# Reading mutations at a minibinder's interface with a DUF458 protein

The binder covers a mostly helical surface on a DUF458 domain-containing protein from Bacillota. Aromatic side chains from a helix and a nearby loop lie there among polar and charged residues.

Target sequence: MQFISPTDGCLSAEDTFQTIMDFVKEEENKYRLIVGTDSQPGFDEAVFVTAIVIYRVGRGGRYFYHKSSINFKAGMKQRIFYEVSRSLKVAGELTSLLASEEVLAENVELEVHIDVGENGPTNQIIKEVVGMVVGSGFEAYIKPDAYAASTVADKFTK

Starting binder, 65 residues: DNLVLRVIRSPKAKAKQYVEEAKNDPDLSEAERREDASNWKLILAEIEGDEAEEEVEDRRRRAAQ

The binder's first helix meets target Lys77, Phe81 and Glu128. Its second runs from target Phe72 past Gln78, Phe81 and Tyr82 to Arg86 and Lys89. All structures and binding effects described here are computed, not measured.

Each mutant is compared with the parent, the best design so far. Mutations always refer to the binder.

## 1. D36G and E46G

In the binder's second helix, Asp36 hydrogen-bonds to target Gln78 and Glu46 rests against target Tyr82. With glycine at both positions, the mutant scores below the parent. No reliable bound structure emerges, but glycine removes both side chains and probably loosens the helix too.

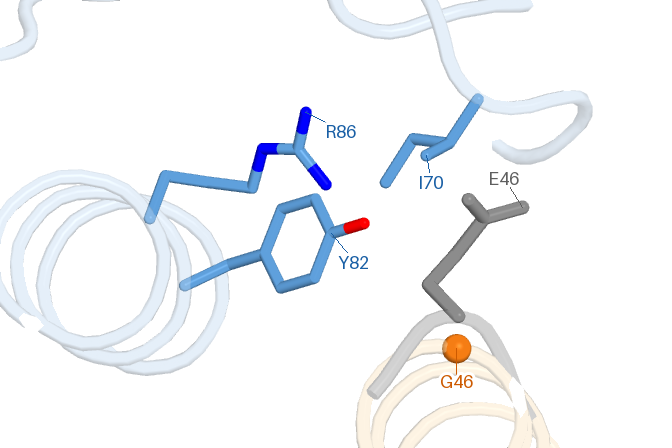
E46G, with the old side chain in gray, the new residue in orange and target Ile70, Tyr82 and Arg86 in blue. Only one of the repeated predictions is pictured each time, with dashes for its possible hydrogen bonds; the description keeps to bonds found in a majority of the models.

## 2. R6A, Y18A and E46V

Binder Arg6 only grazes target Gly135, while Tyr18 lies against target Lys77 and Phe81, and Glu46 against target Tyr82. The mutant scores below the parent and cannot be placed with confidence. Losing the tyrosine ring is a plausible cause, although the mutations are not tested separately.

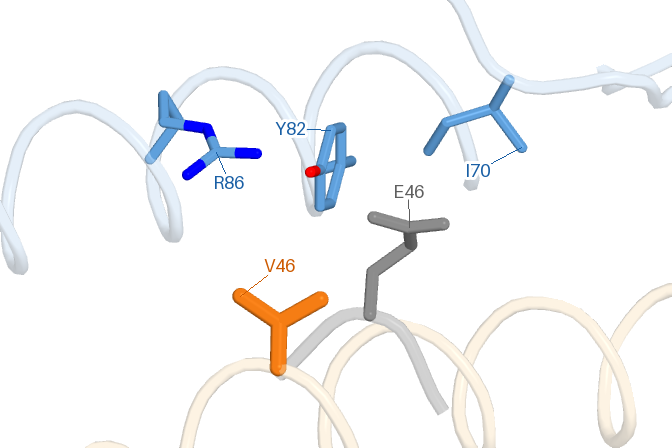
E46V laid onto the parent's pose, near target Ile70, Tyr82 and Arg86.

## 3. Y18I, N39Q and D50Y

Binder Tyr18 contacts target Lys77 and Phe81, Asn39 touches target Phe72, and Asp50 forms a salt bridge with target Arg86 beside Lys89. This combination scores far below the parent, with no dependable pose. Giving up an aromatic contact and a charge pair together may explain the drop.

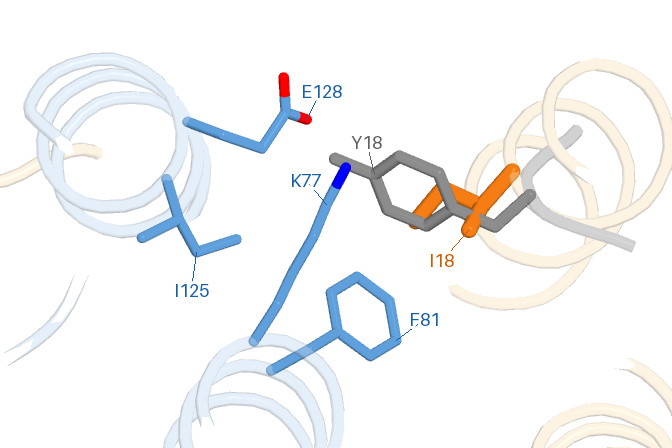
Y18I overlaid on the parent's pose, with target Lys77, Phe81, Ile125 and Glu128.

## 4. I43K and E54R

Binder Ile43 nestles among target Phe72, Gln78, Phe81 and Tyr82. Binder Glu54 pairs with target Lys89, though it also lies near the like-charged target Glu93.

The mutant scores far below the parent, and its binding mode is uncertain. Lysine probably pays heavily for burying a charge among aromatic rings, and arginine may repel target Lys89.

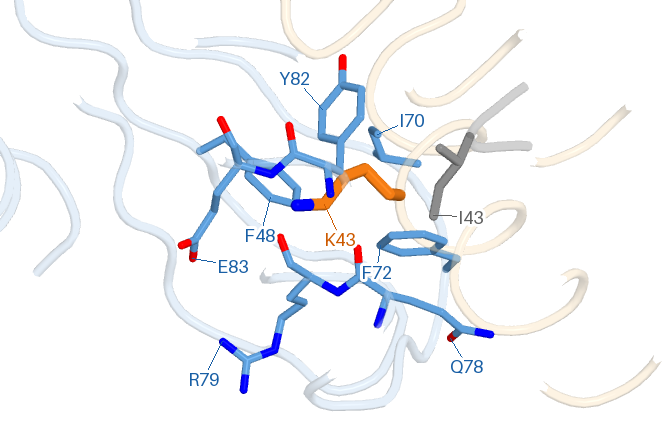
I43K laid onto the parent's pose, among target residues including Phe72, Gln78 and Tyr82.

## 5. R6N, A15Y and D50Q

Binder Arg6 brushes target Gly135, Ala15 sits against target Phe81, and Asp50 pairs with target Arg86. The result scores far below the parent and has no trustworthy pose. Tyrosine may be too large for the space alanine occupies, and neutral glutamine cannot keep the salt bridge.

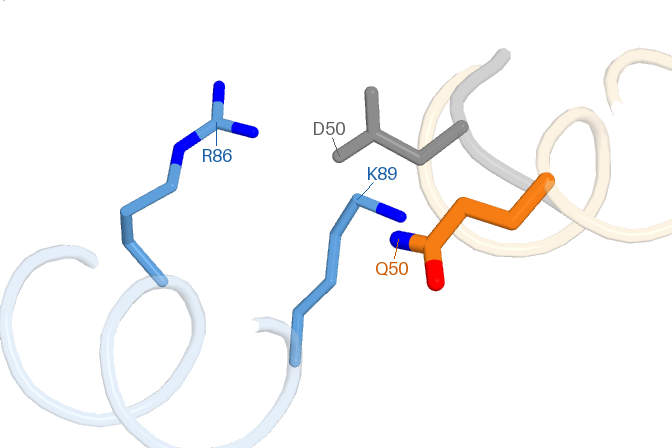
D50Q overlaid on the parent's pose, beside target Arg86 and Lys89.

## 6. L42K and E57R

Binder Leu42 leans on target Phe72, while Glu57, farther along the second helix, has no lasting target contact. The mutant scores far above the parent, and both mutations are carried forward.

Lys42 still touches target Phe72, as lysine's long hydrocarbon stem allows. Arg57 forms a salt bridge with target Glu93, and another appears between binder Glu21 and target Lys77. Better charge matching is a likely reason, but neither mutation can be credited alone.

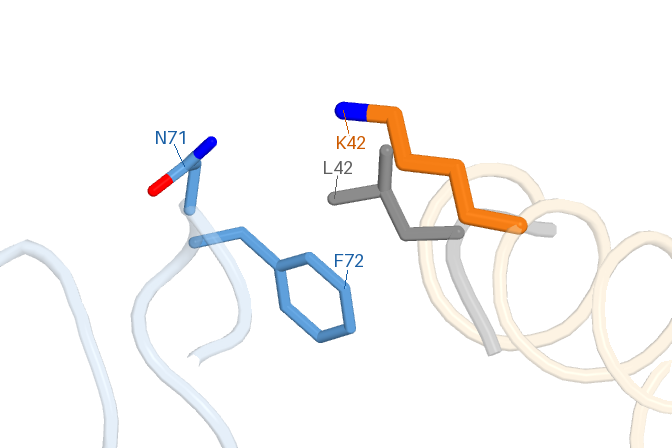
L42K beside target Asn71 and Phe72.

## 7. V7I, E46I and D50E

Binder Val7 makes no steady contact. In this parent, Glu46 touches and hydrogen-bonds to target Tyr82, and Asp50 pairs with target Arg86 and Lys89. Scoring far above the parent, the mutant takes its place with all three mutations.

Ile7 reaches target Leu88 and Phe138, Ile46 lies against target Tyr82, and Glu50 keeps the bridge to target Arg86. Binder Leu3 and Pro11 also meet target Thr95 and Phe81, respectively. The added nonpolar contact seems to outweigh losses such as the bridge from binder Glu53 to target Lys89.

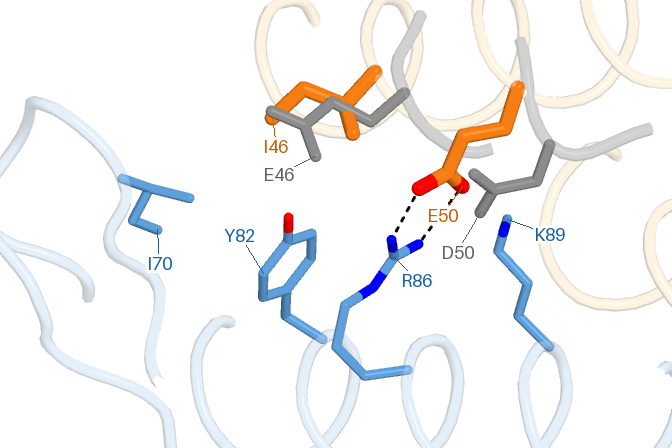
D50E and E46I with target Ile70, Tyr82, Arg86 and Lys89.

## 8. K14Y, Y18A and E50D

Binder Lys14 touches target Phe81 and Met132. Tyr18 covers target Lys77 and Phe81 and hydrogen-bonds to target Glu128, while Glu50 pairs with target Arg86. The mutant scores far below the parent.

Tyr14 takes over those tyrosine contacts, Ala18 loses touch, and Asp50 bridges target Arg86 and Lys89. However, binder Leu3 and Ile7 lose their contacts, suggesting that moving the ring one helical turn unsettles the start of the helix.

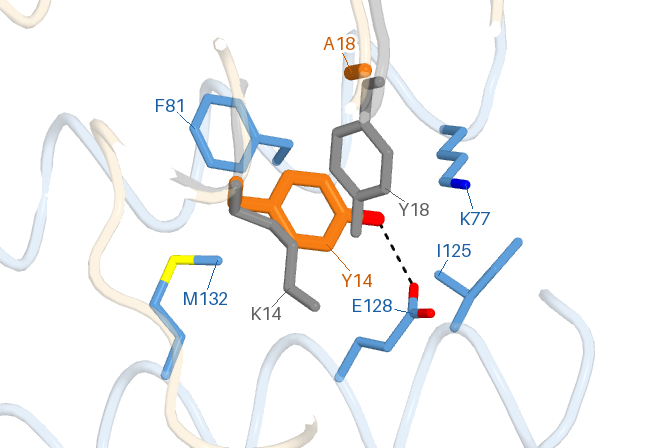
K14Y and Y18A with target Lys77, Phe81, Glu128 and Met132.

## 9. P11M, Y18E and W40Q

Binder Pro11, Tyr18 and Trp40 all touch target Phe81, with Trp40 also spanning target Lys77 and Gln78. This mutant scores below the parent.

Met11 meets target Ser85, and Gln40 retains only target Gln78. Glu18 pairs with target Lys77 but sits near the negative target Glu128. None of the new residues covers target Phe81, which probably costs more than the new salt bridge returns.

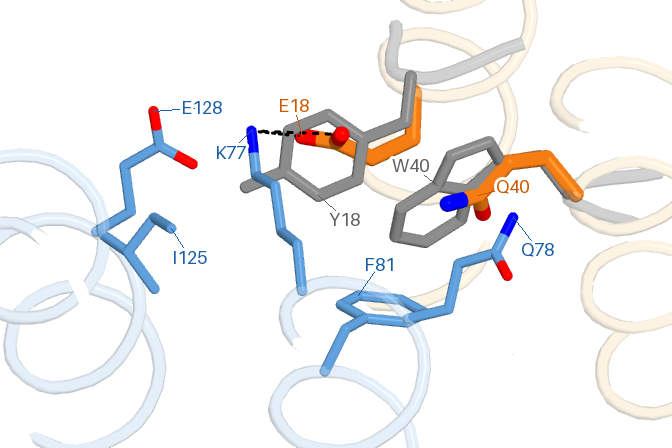
Y18E and W40Q with target Lys77, Gln78, Phe81 and Glu128.

## 10. L3Q and N39Q

Binder Leu3 rests on target Thr95, and Asn39 on target Phe72. With glutamine at both sites, the design scores far below the parent.

Gln39 hydrogen-bonds to the backbone of target Lys73 and Gly75, but Gln3 has no stable partner. The binder shifts, and its Ile7 and Pro11 lose their nonpolar contacts. The new hydrogen bonds apparently do not make up for a displaced first helix.

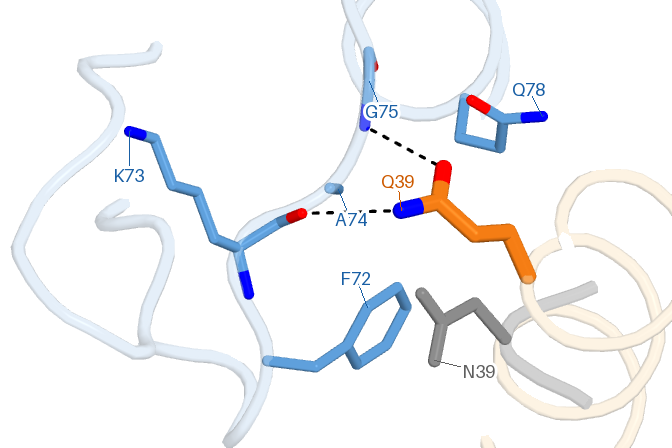
N39Q beside target Phe72, Lys73, Ala74, Gly75 and Gln78.

## 11. K14V, K42L and I46M

Binder Lys14 contacts target Phe81 and Met132, Lys42 meets target Phe72, and Ile46 meets target Tyr82. The mutant scores far below the parent.

Each replacement keeps those partners, with Val14 adding target Glu128 and Met46 adding target Ile70. The local contacts thus do not explain the drop. It may stem from a shift in pose that separates binder Leu3 and Ile7 from their partners.

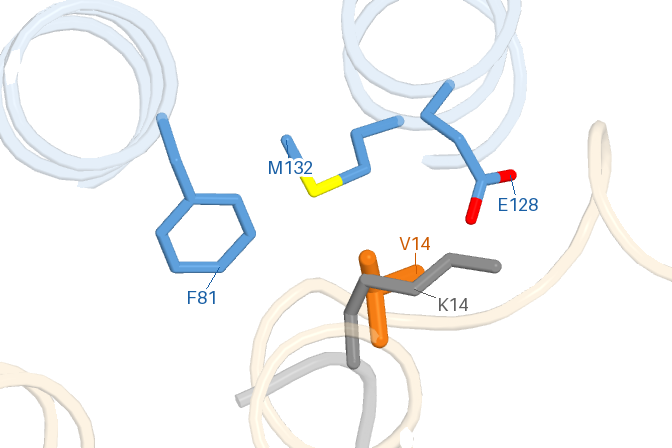
K14V with target Phe81, Glu128 and Met132.

## 12. L3Y and I47V

Binder Leu3 touches target Thr95, and Ile47 presses on target Phe81. The pair of mutations scores below the parent.

Tyr3 finds no steady contact, and the shorter Val47 only skims target Phe81, Ser85 and Arg86. Binder Ile7 and Pro11 lose contacts too. Side-chain shape and reach seem to matter here, beyond simple hydrophobicity.

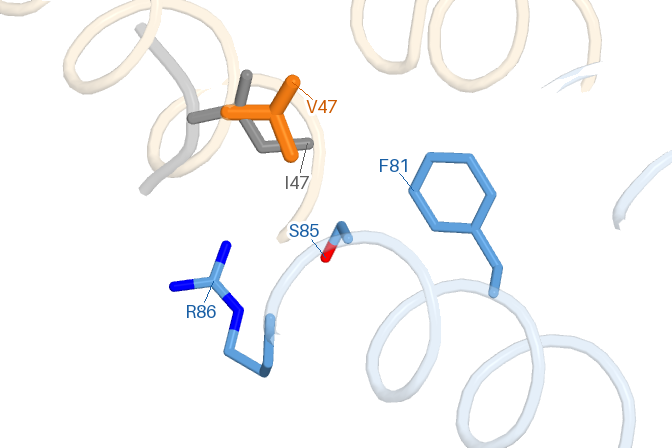
I47V near target Phe81, Ser85 and Arg86.

## 13. D1Q and K14Y

Asp1, at the binder's tip, has no regular target partner, while Lys14 lies against target Phe81 and Met132. The mutant scores below the parent.

Gln1 remains free, and Tyr14 keeps the lysine's partners while adding target Glu128. Yet binder Leu3 and Ile7 lose their contacts, as in mutants 8 and 11. Lys14 may help seat the helix, although it is never changed alone.

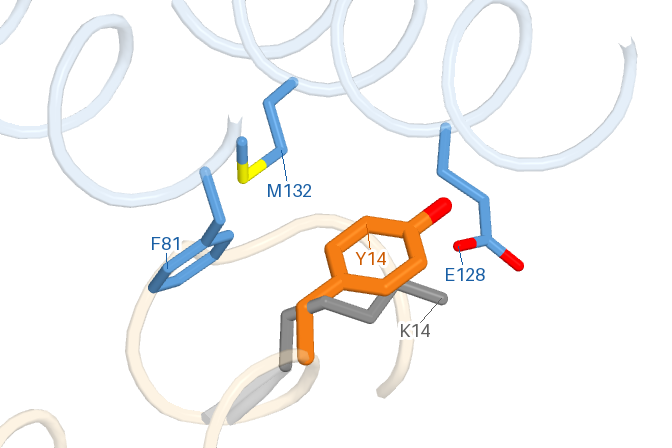
K14Y with target Phe81, Glu128 and Met132.

## 14. W40Q and I47L

Binder Trp40 spreads across target Lys77, Gln78 and Phe81, and Ile47 touches that same phenylalanine. The mutant scores far below the parent, and no convincing complex is predicted. Glutamine probably cannot replace tryptophan's broad ring. W40Q accompanies a smaller drop in mutant 9, however, so the other mutations likely matter as well.

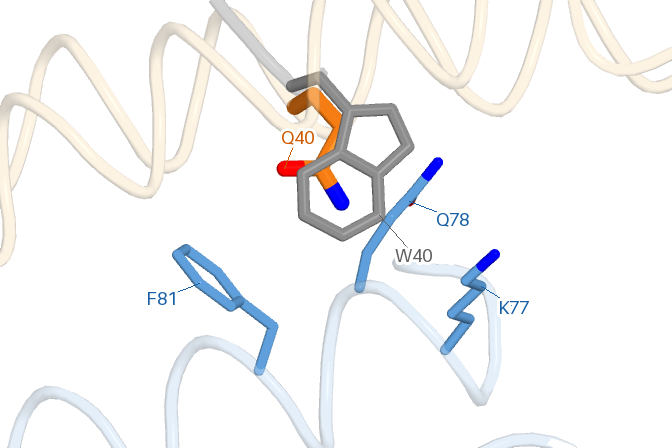
W40Q with target Lys77, Gln78 and Phe81.

## 15. S10R and I46Y

Binder Ser10 just reaches target Met132, and Ile46 lies on target Tyr82. The mutant scores about level with the parent, which is retained.

Arg10 contacts target Met132 and hydrogen-bonds to the backbone of target Gly135. Tyr46 touches target Ile70, Phe72 and Tyr82 and hydrogen-bonds to target Asn71. These gains may be offset elsewhere, since binder Tyr18 loses its hydrogen bond and binder Glu21 its salt bridge.

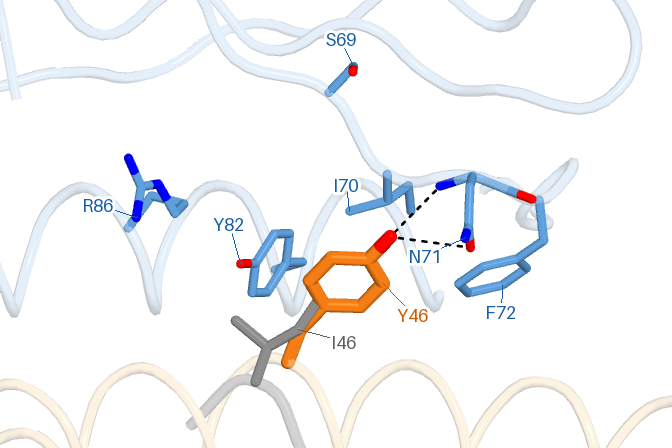
I46Y among target residues including Ile70, Asn71, Phe72 and Tyr82.

## 16. E21A, I43Y and I46W

Binder Glu21 pairs with target Lys77, Ile43 fits among target Phe72, Gln78, Phe81 and Tyr82, and Ile46 adjoins that tyrosine. Together the mutations score below the parent.

Ala21 loses the bridge. Tyr43 hydrogen-bonds to target Tyr82 and Ser85 but leaves target Phe72 and Gln78, while Trp46 contacts target Tyr82, Ser85 and Arg86. The larger rings may disturb the fit, as binder Lys14, Ala15 and Tyr18 also lose contacts.

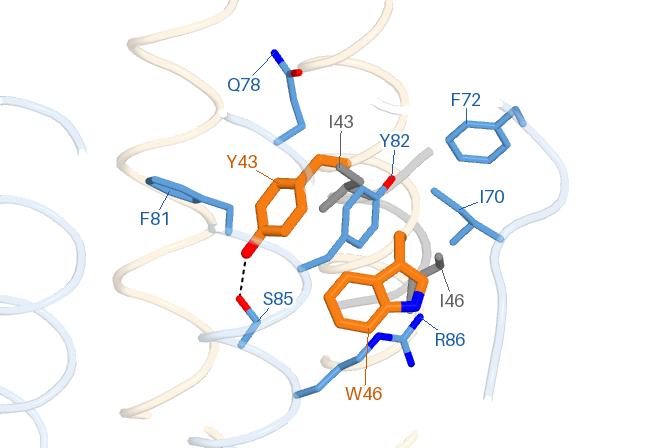
I43Y and I46W with target Phe72, Gln78, Phe81, Tyr82, Ser85 and Arg86.

## 17. P11D and E21I

Binder Pro11 touches target Phe81, and Glu21 forms a salt bridge with target Lys77. The mutant scores about the same as the parent and is not carried forward.

Asp11 hydrogen-bonds to target Ser85, Ile21 has no steady partner, and binder Leu3 and Val4 meet target Gly92. Either the old contacts contribute little or the new ones compensate.

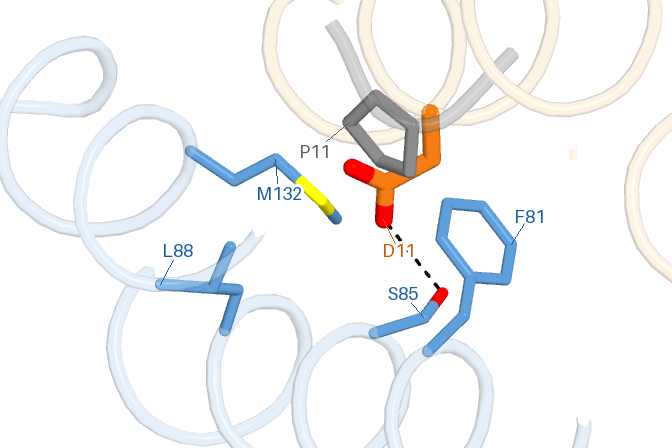
P11D with target Phe81, Ser85, Leu88 and Met132.

## What this target wants from a binder

The best design is mutant 7, which carries V7I, L42K, E46I, D50E and E57R. It scores far above the start, and its interface is predicted with confidence.

Final sequence: DNLVLRIIRSPKAKAKQYVEEAKNDPDLSEAERREDASNWKKILAIIEGEEAEEEVRDRRRRAAQ

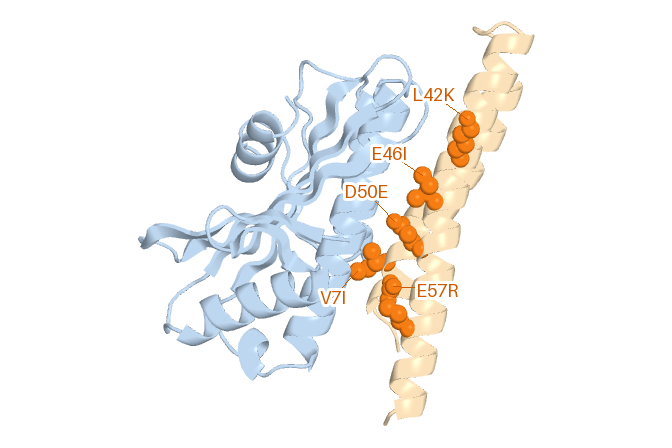
The final complex, with the target pale blue, the binder pale orange and side chains that differ from the start as orange spheres.

The predictions favor a close nonpolar fit around target Phe81, built from aromatic residues at binder positions 18 and 40, isoleucines at 43 and 47, a small residue at 15 and lysine at 14. They also favor keeping the start of the first helix engaged, with Leu3 on target Thr95 and Ile7 on target Leu88 and Phe138.

Along the second helix, the preferred combination has Lys42 beside target Phe72, isoleucine or perhaps tyrosine at 46 beside target Tyr82, and an acidic residue at 50 facing target Arg86. Binder Arg57 belongs to this combination, but its role is uncertain: in the final model it lacks the bridge to target Glu93 and lies near the like-charged target Lys89. Binder positions 10, 11 and 21 appear more tolerant.

Because the mutations come in groups, these preferences are inferences. The predictions argue against glycine in the second helix, a charge at binder position 43, crowding or uncovering target Phe81, and gaining local contacts at the expense of those made by binder Leu3 and Ile7.